Designing a nanobody against an AraC/XylS-type helix-turn-helix protein

The surface this nanobody covers is built mostly from helices, with nonpolar side chains lying among polar and charged ones. It belongs to an HTH araC/xylS-type domain-containing protein from Bacillota, and the sequence used may be just one domain of that protein. Nobody has measured binding here: every structure and outcome below is a computed prediction.

The target: MSSMDEVIMAINFIEANLTKKMDLDMISGAVHYSKYHLHRVFSDTVGLTIHDYIQRRQLTESAKLLVFSCKPIVQIAFLSGYQSQQAFTNAFTAMYRMPPNMYRENERFSPSE

The starting nanobody: QVQLVESGGGLVQAGDSLTLSCAASGRTFFNPDMGWFRQHPGKEREFVASILWIVDLPYYADSVKGRFTISRDDVKNMVYLQMNSLKPEDTAVYYCAAQTRGRLSSSEEDMDYWGQGTQVTVSS

A model of the two together, with the target as the first chain:
Amino acid sequence: MSSMDEVIMAINFIEANLTKKMDLDMISGAVHYSKYHLHRVFSDTVGLTIHDYIQRRQLTESAKLLVFSCKPIVQIAFLSGYQSQQAFTNAFTAMYRMPPNMYRENERFSPSE
Amino acid sequence: QVQLVESGGGLVQAGDSLTLSCAASGRTFFNPDMGWFRQHPGKEREFVASILWIVDLPYYADSVKGRFTISRDDVKNMVYLQMNSLKPEDTAVYYCAAQTRGRLSSSEEDMDYWGQGTQVTVSS
């Protein structure tokens, strides 16, 4: 199994489990490699740690919740694994270049259709 | 609704290079995973390359590794396929495809959106 195959298996496991609490032990167990080997290969191949990849993916899923649901921002923050709305707002703003409230209003107010 | 429009196909000689472009339009999809498939005359479509949007991670079919390069431009919503060292067996209709489910796949059944295709013909 190549290093790329290991990374693909890890990504597919992460994607299937984004709404659940994950740690490196769970992912390494699912792909049958030591966590130190997996961490190294993933970082070298992907350019992010597994933790950073999961966090980034959870933020992009939160963007869908902002647009397609009426959930309060604080609920979306906790569903995305953040300890507070402020931590979520900071991370979301860093990634999307606008706060979650503004993102929600802009995406609902000006659909591309 | 995502619309995909390919361009850049044509007739070239063996050994030449060619760049295909795919423009994506529409708004209902957040950062689709985009890729390329091709269909040889009388055959089923086959996977060529894809790029995982979140980290720009390319993935290639064995038959094109080292010769083809996939890349994307987030600002322009474009995906490119740079094809070097073209061979007559690369002759096919090339399709841009996109999926929004976030898993890496080389299966055409996993793709949600398709372009109309662009012909690439490589003569000896």
């Amino acid at each position: 199994m190549s290093s790329m195959d290991e990374v693909i298996m890890a990504i597919n496991f992460i994607e299937a489990n984004l709404t659940k609490k994950m740690d490196l032990d769970m992912i390494s167990g699912a792909v049958h490699y030591s966590k130190y080997h997996l961490h190294r290969v993933f970082s070298d191949t992907v350019g992010l740690t597994i933790h950073d990849y999961i966090q980034r993916r959870q933020l992009t899923e939160s963007a869908k919740l902002l647009v397609f649901s009426c959930k309060p921002i604080v609920q979306i923050a906790f569903l995305s694994g953040y300890q507070s709305q402020q931590a979520f707002t900071n991370a979301f703003t860093a990634m999307y270049r606008m706060p979650p409230n503004m993102y929600r209003e802009n995406e609902r107010f000006s659909p591309s259709e | 609704q995502v619309q995909l429009v390919e361009s850049g196909g044509g007739l070239v000689q063996a050994g030449d290079s060619l760049t295909l472009s795919c423009a994506a339009s529409g708004r209902t999809f957040f950062n689709p995973d985009m890729g390329w498939f091709r269909q040889h005359p009388g055959k089923e479509r086959e996977f060529v390359a894809s790029i995982l949007w979140i980290v720009d991670l390319p993935y290639y079919a064995d038959s094109v590794k080292g010769r083809f390069t996939i890349s994307r431009d987030d600002v322009k919503n474009m995906v490119y396929l740079q094809m070097n060292s073209l061979k007559p067996e690369d002759t096919a209709v090339y399709y841009c495809a996109a999926q929004t489910r976030g898993r890496l796949s080389s299966s055409e059944e996993d793709m949600d959106y398709w372009g109309q295709g662009t012909q690439v013909t490589v003569s000896s």

Residues are numbered sequentially along each chain, not by an antibody scheme. Mutations are always in the binder, and target residues are labelled as such. At the outset, the binder's CDR1 loop rests F30 against target K64, V67, F68 and Y103. CDR2 spans target M4, I8, I11, V46, L48, Y53, R56, R57 and T60, while L104 in CDR3 meets target I8 and N12. Each design mutates the working design, meaning the best so far, and is compared with it.

Design 1. Q: What happens to binding with D33N in CDR1 and R101S in CDR3? A: It is predicted to go up. Position 33 makes no steady contact before or after, and S101 only grazes target R57, where R101 had no lasting contact. Elsewhere, binder F29 gains target V67 and binder R103 gains target E15, while binder R27 loses a hydrogen bond to the backbone of target E107 and binder V55 leaves target Y53. These exchanges do not clearly explain the gain. Both mutations enter the working design.

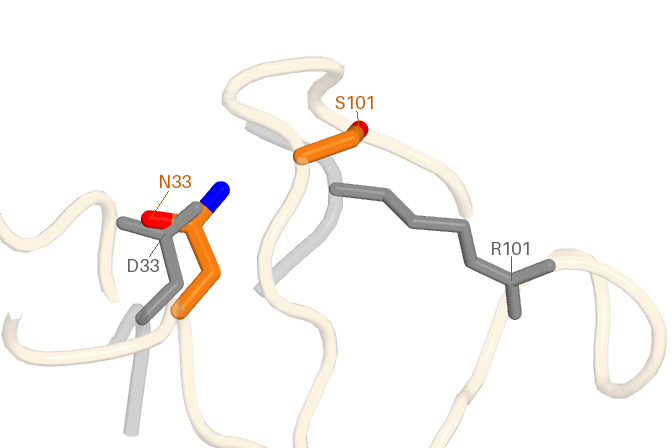
Close-up of R101S and D33N, with old side chains gray and new ones orange; target residues, blue in these views, are too distant to appear here. The close-ups each come from a single predicted structure, whose polar contacts are dashed; the description keeps to bonds found in a majority of the models.

Design 2. Q: Would F29V in CDR1 with I54W in CDR2 make a stronger or a weaker candidate? A: Weaker, the prediction suggests. F29 lies against target V67 and F68, whereas the smaller valine just brushes target Y103. W54 keeps target R56 and R57 but loses isoleucine's packing on target Y53 and its backbone hydrogen bond to R56. Binder W53 also leaves target T60. Either mutation could be responsible, and neither is kept.

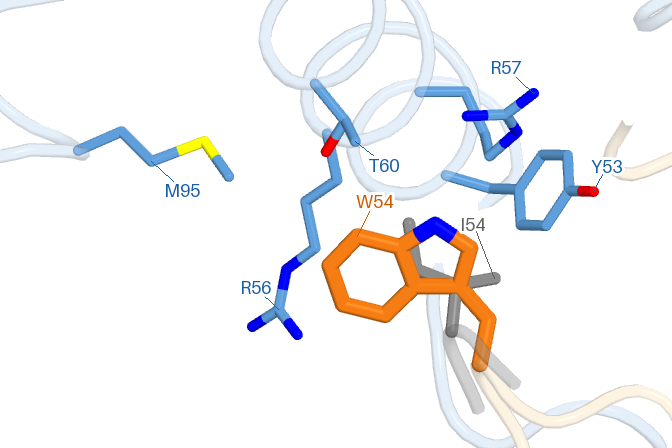
I54W with target Y53, R56, R57, T60 and M95.

Design 3. Q: Is binding lost with F30D in CDR1 and L57V in CDR2? A: Yes, predicted binding declines sharply. In the working design, F30 packs against target A63 and K64, and L57 against target M4. The variant has no reliable placement on the target, so its contacts cannot be read. Replacing a ring with a charge and shortening a leucine could each cost nonpolar contact. Both are dropped.

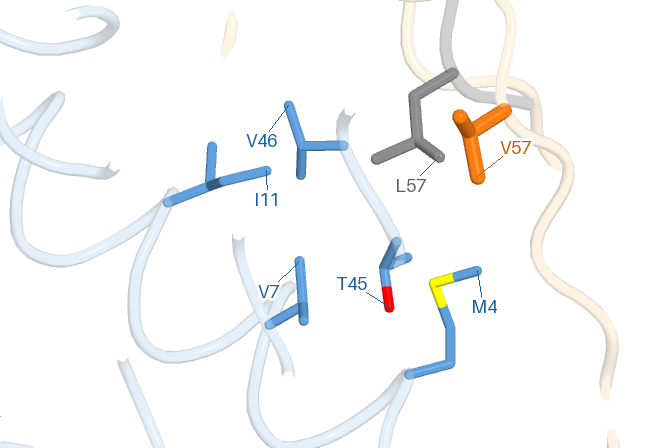
L57V with target M4, V7, I11, T45 and V46.

Design 4. Q: Does F29L with the CDR2 mutation L52W outperform the working design? A: No, it is predicted to underperform. L29 loses phenylalanine's hold on target V67 and F68. L52 lightly touches target I11 and Y53, but the bulkier tryptophan settles against target E15 instead. Binder W53 and R103 lose their contacts with target T60 and E15, and gains at binder R27, V55 and L104 apparently do not compensate. The working design stands.

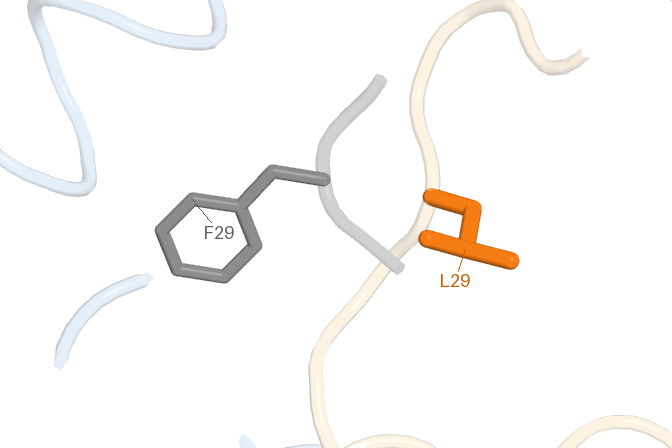
F29L, with the earlier binder overlaid on the new pose and no target residue near enough to draw.

Design 5. Q: What happens to binding with L52V alone? A: It likely stays put, by the prediction. Valine gives up leucine's light touch on target I11 and Y53. Binder F29 also leaves target V67 and F68, and binder I54 loses its hydrogen bond, while binder F30 and V55 gain target Y103 and Y53 respectively. A smaller nonpolar residue seems tolerable here, but it is not adopted.

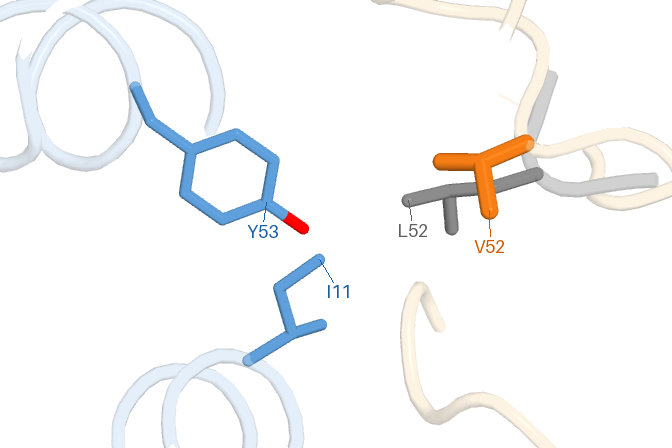
L52V with target I11 and Y53.

Design 6. Q: Would R27V and F30I, both in CDR1, make a stronger or a weaker candidate? A: Neither; the modelled binding seems equivalent. Position 27 has no steady contact with either side chain. I30 loses phenylalanine's contact with target A63, but still packs against target K64 and adds a backbone hydrogen bond to it. An aromatic ring therefore seems dispensable at position 30. The working design is unchanged.

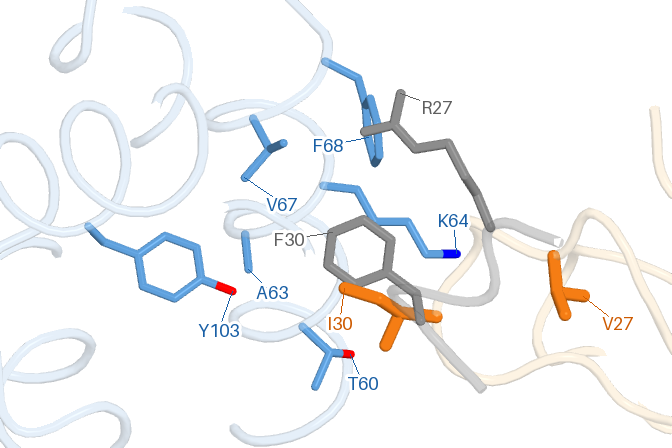
F30I and R27V with target T60, A63, K64, V67, F68 and Y103.

Design 7. Q: Is binding lost with G102E in CDR3? A: No, it is predicted to be preserved. Glycine only skims target I11, E15, Y53 and R57. Glutamate packs against target R57 and forms salt bridges with it and target K64, but also sits near the like charge of target E61. Repulsion and the cost of shedding water may cancel the attraction. The mutation is not kept.

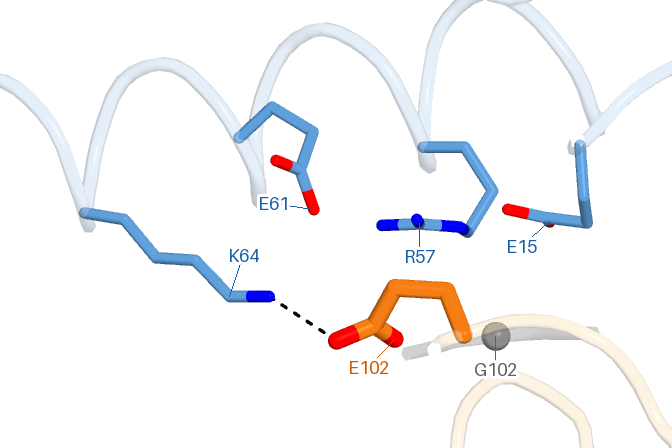
G102E with target E15, R57, E61 and K64.

Design 8. Q: Does P58D in CDR2 outperform the working design? A: No, its computed binding is weaker. Proline and aspartate both make only glancing contact with target M4, and binder R27 even gains target F68, so the contacts do not explain the decline. Proline restricts the backbone and may help hold CDR2 in shape. It stays.

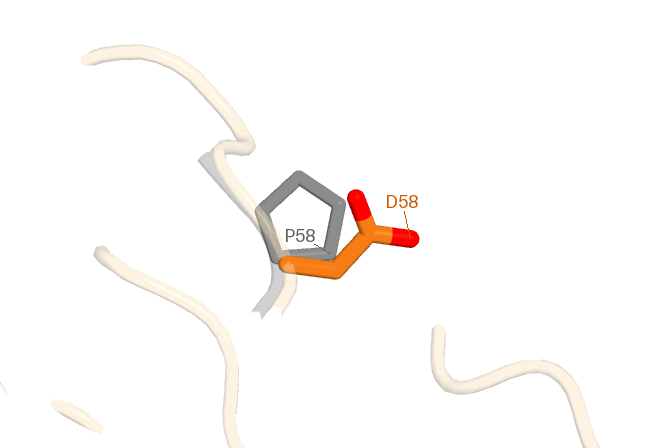
P58D, with no target residue near enough to draw.

Design 9. Q: What happens to binding with R27L in CDR1 and Y59S in CDR2? A: It is predicted to fall steeply. Beforehand, R27 has no steady contact and Y59 lies against target I8; afterwards, no dependable pose emerges. Since design 6 tolerates valine at 27, suspicion falls on serine being too small to cover I8, though this pair cannot prove it. Neither mutation is carried forward.

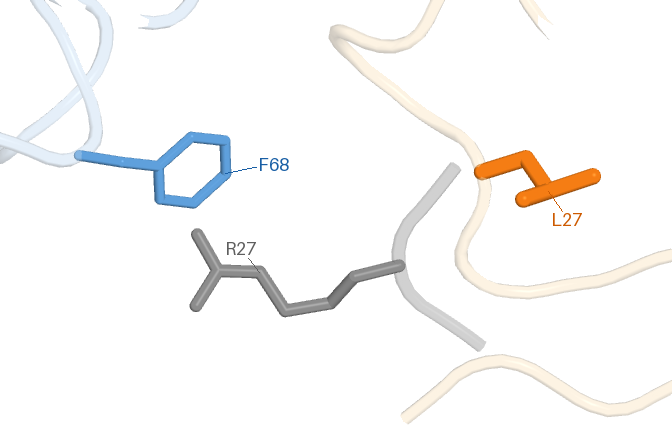
R27L near target F68, with the variant overlaid on the earlier design's pose.

Design 10. Q: Would T100L and R103I in CDR3 make a stronger or a weaker candidate? A: Neither; they are predicted to leave binding about equal. T100 grazes target E61 and K64, and leucine grazes only K64. I103 packs against target E15 as arginine does, which suggests that this contact does not depend on a positive charge. The working design stays.

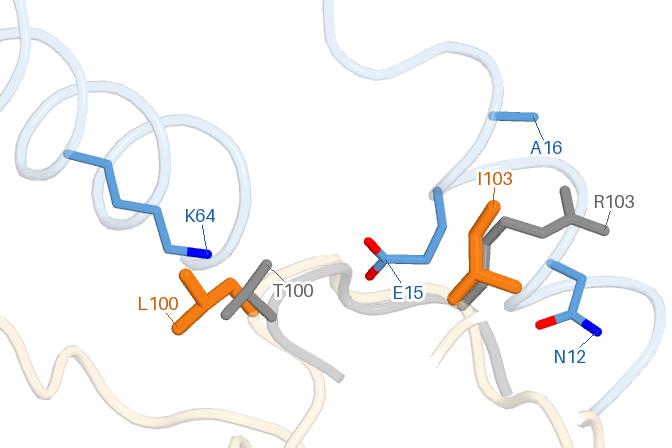
R103I and T100L with target N12, E15, A16 and K64.

Design 11. Q: Is binding lost with G102P? A: No, modelled binding holds. Proline replaces glycine's faint contacts with packing against target E15, which binder R103 gives up, and binder V55 regains target Y53. Position 102 seems permissive, accepting flexible, charged and rigid residues with little net effect. Glycine remains.

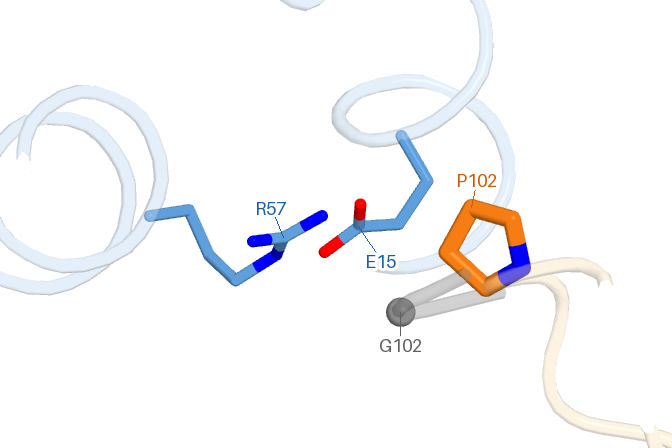
G102P with target E15 and R57.

Design 12. Q: Does V55W in CDR2 with L104Q in CDR3 outperform the working design? A: No, it is predicted to do far worse. V55 nestles against target V46 and L48, and L104 covers target I8 while its backbone hydrogen-bonds to target N12. The variant finds no trustworthy pose. Tryptophan may be too large for the first site, or glutamine too polar for the second. Both are discarded.

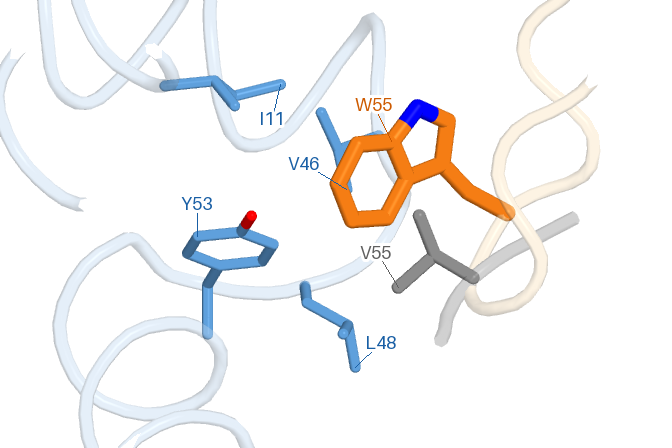
V55W with target I11, V46, L48 and Y53.

Design 13. Q: What happens to binding with L104F? A: It likely goes up, according to the prediction. Phenylalanine keeps leucine's packing on target I8 and the backbone hydrogen bond to target N12. Binder V55 gains target Y53 and binder R103 gains N12, although binder F29 leaves target V67 and F68. The broader nonpolar ring plausibly covers this helix better. L104F joins the working design.

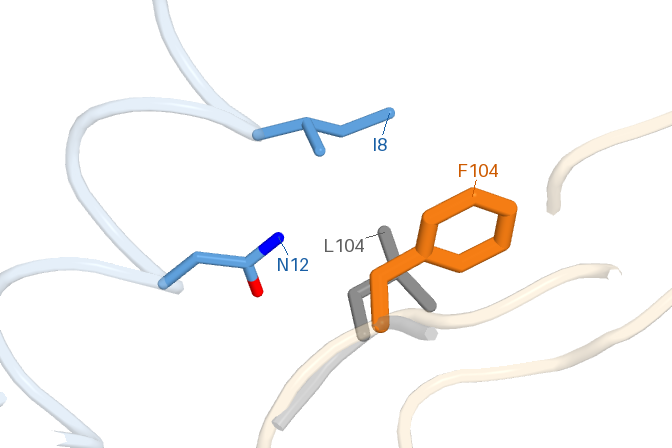
L104F with target I8 and N12.

Design 14. Q: Would Y59N in CDR2 with R103M in CDR3 make a stronger or a weaker candidate? A: Stronger, it seems from the modelling. Y59 now touches target M4 and I8, and asparagine keeps only I8. R103 touches target N12 and E15, and methionine keeps only N12. Binder F29 recovers target F68, while binder V55 leaves target Y53. The contacts offer no clear reason for the gain, nor can either mutation be singled out, but position 59 evidently needs no ring. Both join the working design.

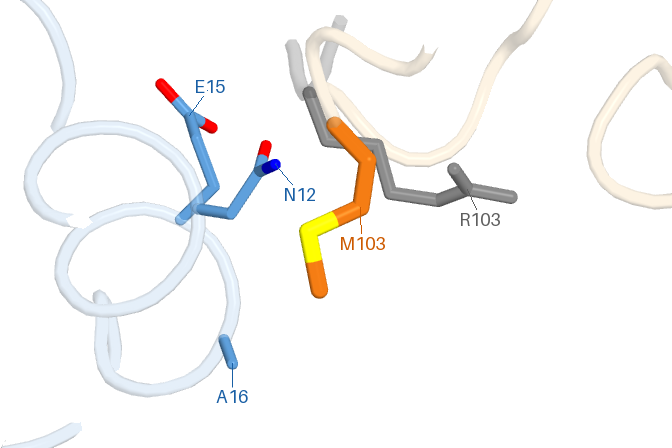
R103M with target N12, E15 and A16.

Design 15. Q: Is binding lost with I54L and L57F, both in CDR2? A: Yes, predicted binding drops greatly. L54 adds target L48 to isoleucine's contacts with target Y53, R56 and R57, and F57 adds target I8 to leucine's contacts with target M4 and T45. However, the pose shifts: binder V55 loses target L48 and binder F29 loses target F68, while binder R27 and G102 form polar bonds to target E107 and E15. The new shapes may displace a well-seated loop. Neither is kept.

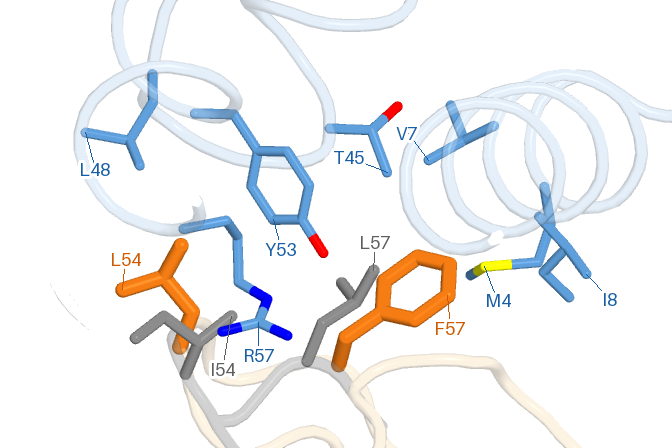
I54L and L57F with target M4, V7, I8, T45, L48, Y53 and R57.

Design 16. Q: Does L52D outperform the working design? A: No, it is expected to bind much more weakly. L52 now packs against target I11 and Y53, and with aspartate there the binder has no convincing placement. Given that valine is tolerated in design 5, the likely problem is burying a charge against nonpolar side chains. Leucine stays.

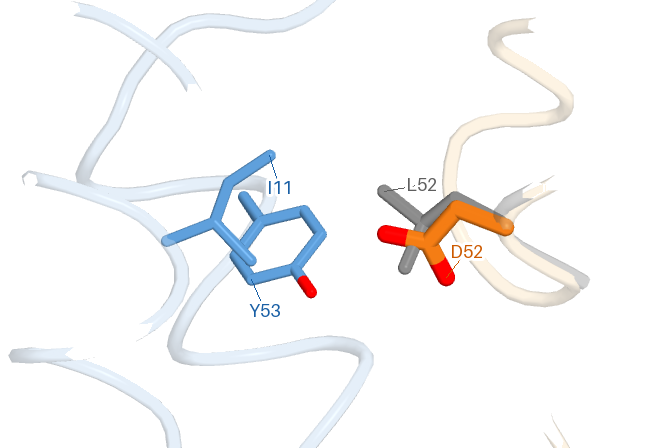
L52D with target I11 and Y53, the variant overlaid on the earlier design's pose.

Design 17. Q: What happens to binding with L57D in CDR2 and M103L in CDR3? A: It goes far down in the prediction. L57 rests on target M4 and T45, and M103 on target N12, but the variant cannot be placed reliably. Position 103 has accepted arginine, isoleucine and methionine, so a charge beside target M4 is the likelier cause, though it is not tested alone. Both are dropped.

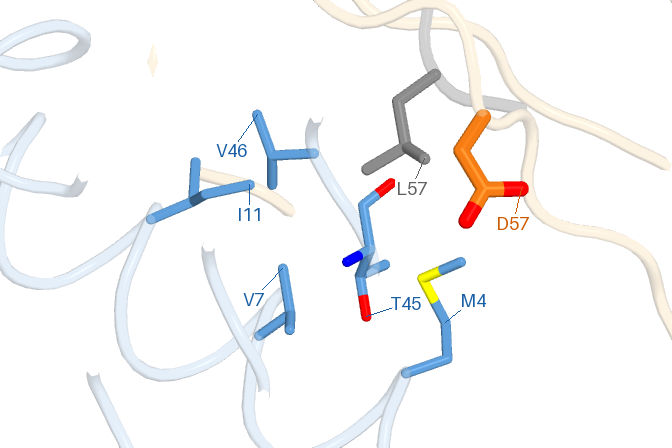
L57D with target M4, V7, I11, T45 and V46, the variant overlaid on the earlier design's pose.

Design 18. Q: Would F104Y make a stronger or a weaker candidate? A: Much weaker, the prediction says. F104 now covers target I8 and I11. Tyrosine keeps I8 and the backbone hydrogen bond to target N12 but loses I11, and new contacts at binder F30, V55 and M103 do not rescue it. The added hydroxyl may fit poorly against this nonpolar patch, although the contacts change little for so large a drop. Phenylalanine stays.

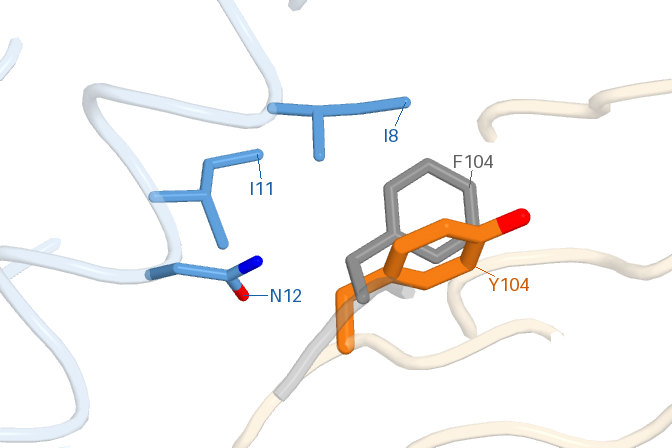
F104Y with target I8, I11 and N12.

The best overall is design 14, which carries D33N, Y59N, R101S, R103M and L104F. It is predicted to bind far better than the starting nanobody, with a confidently modelled interface.

Its sequence: QVQLVESGGGLVQAGDSLTLSCAASGRTFFNPNMGWFRQHPGKEREFVASILWIVDLPNYADSVKGRFTISRDDVKNMVYLQMNSLKPEDTAVYYCAAQTSGMFSSSEEDMDYWGQGTQVTVSS

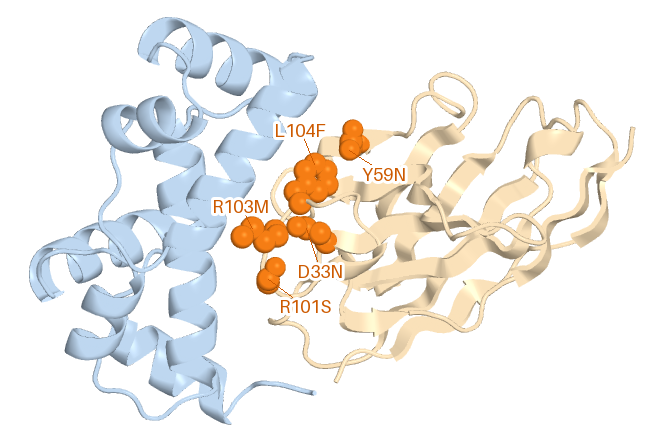
The whole final complex, with the target pale blue, the binder pale orange and side chains that differ from the start as orange spheres.

The predictions favor a binder that covers this target's nonpolar patches with closely fitting side chains. The clearest preferences come from single mutations. At binder position 104, against target I8 and I11 and with a backbone hydrogen bond to target N12, phenylalanine beats leucine and far outdoes tyrosine. Position 52, against target I11 and Y53, takes leucine or valine but not aspartate. Proline is preferred to aspartate at 58.

CDR2 carries much of the remaining interface: W53 on target R57 and T60, I54 on target Y53, R56 and R57, V55 on target V46 and L48, and L57 on target M4 and T45. The predictions favor keeping I54, V55 and L57, along with F29 on target K64, V67 and F68, although these are only ever mutated in pairs. Binder N59 on target I8 and M103 on target N12 complete the interface, while positions 100, 102 and 103 allow some variety. What the predictions disfavor is charge or polarity against the nonpolar patches, and probably extra bulk in CDR2; additional contacts, even salt bridges, do not by themselves improve predicted binding.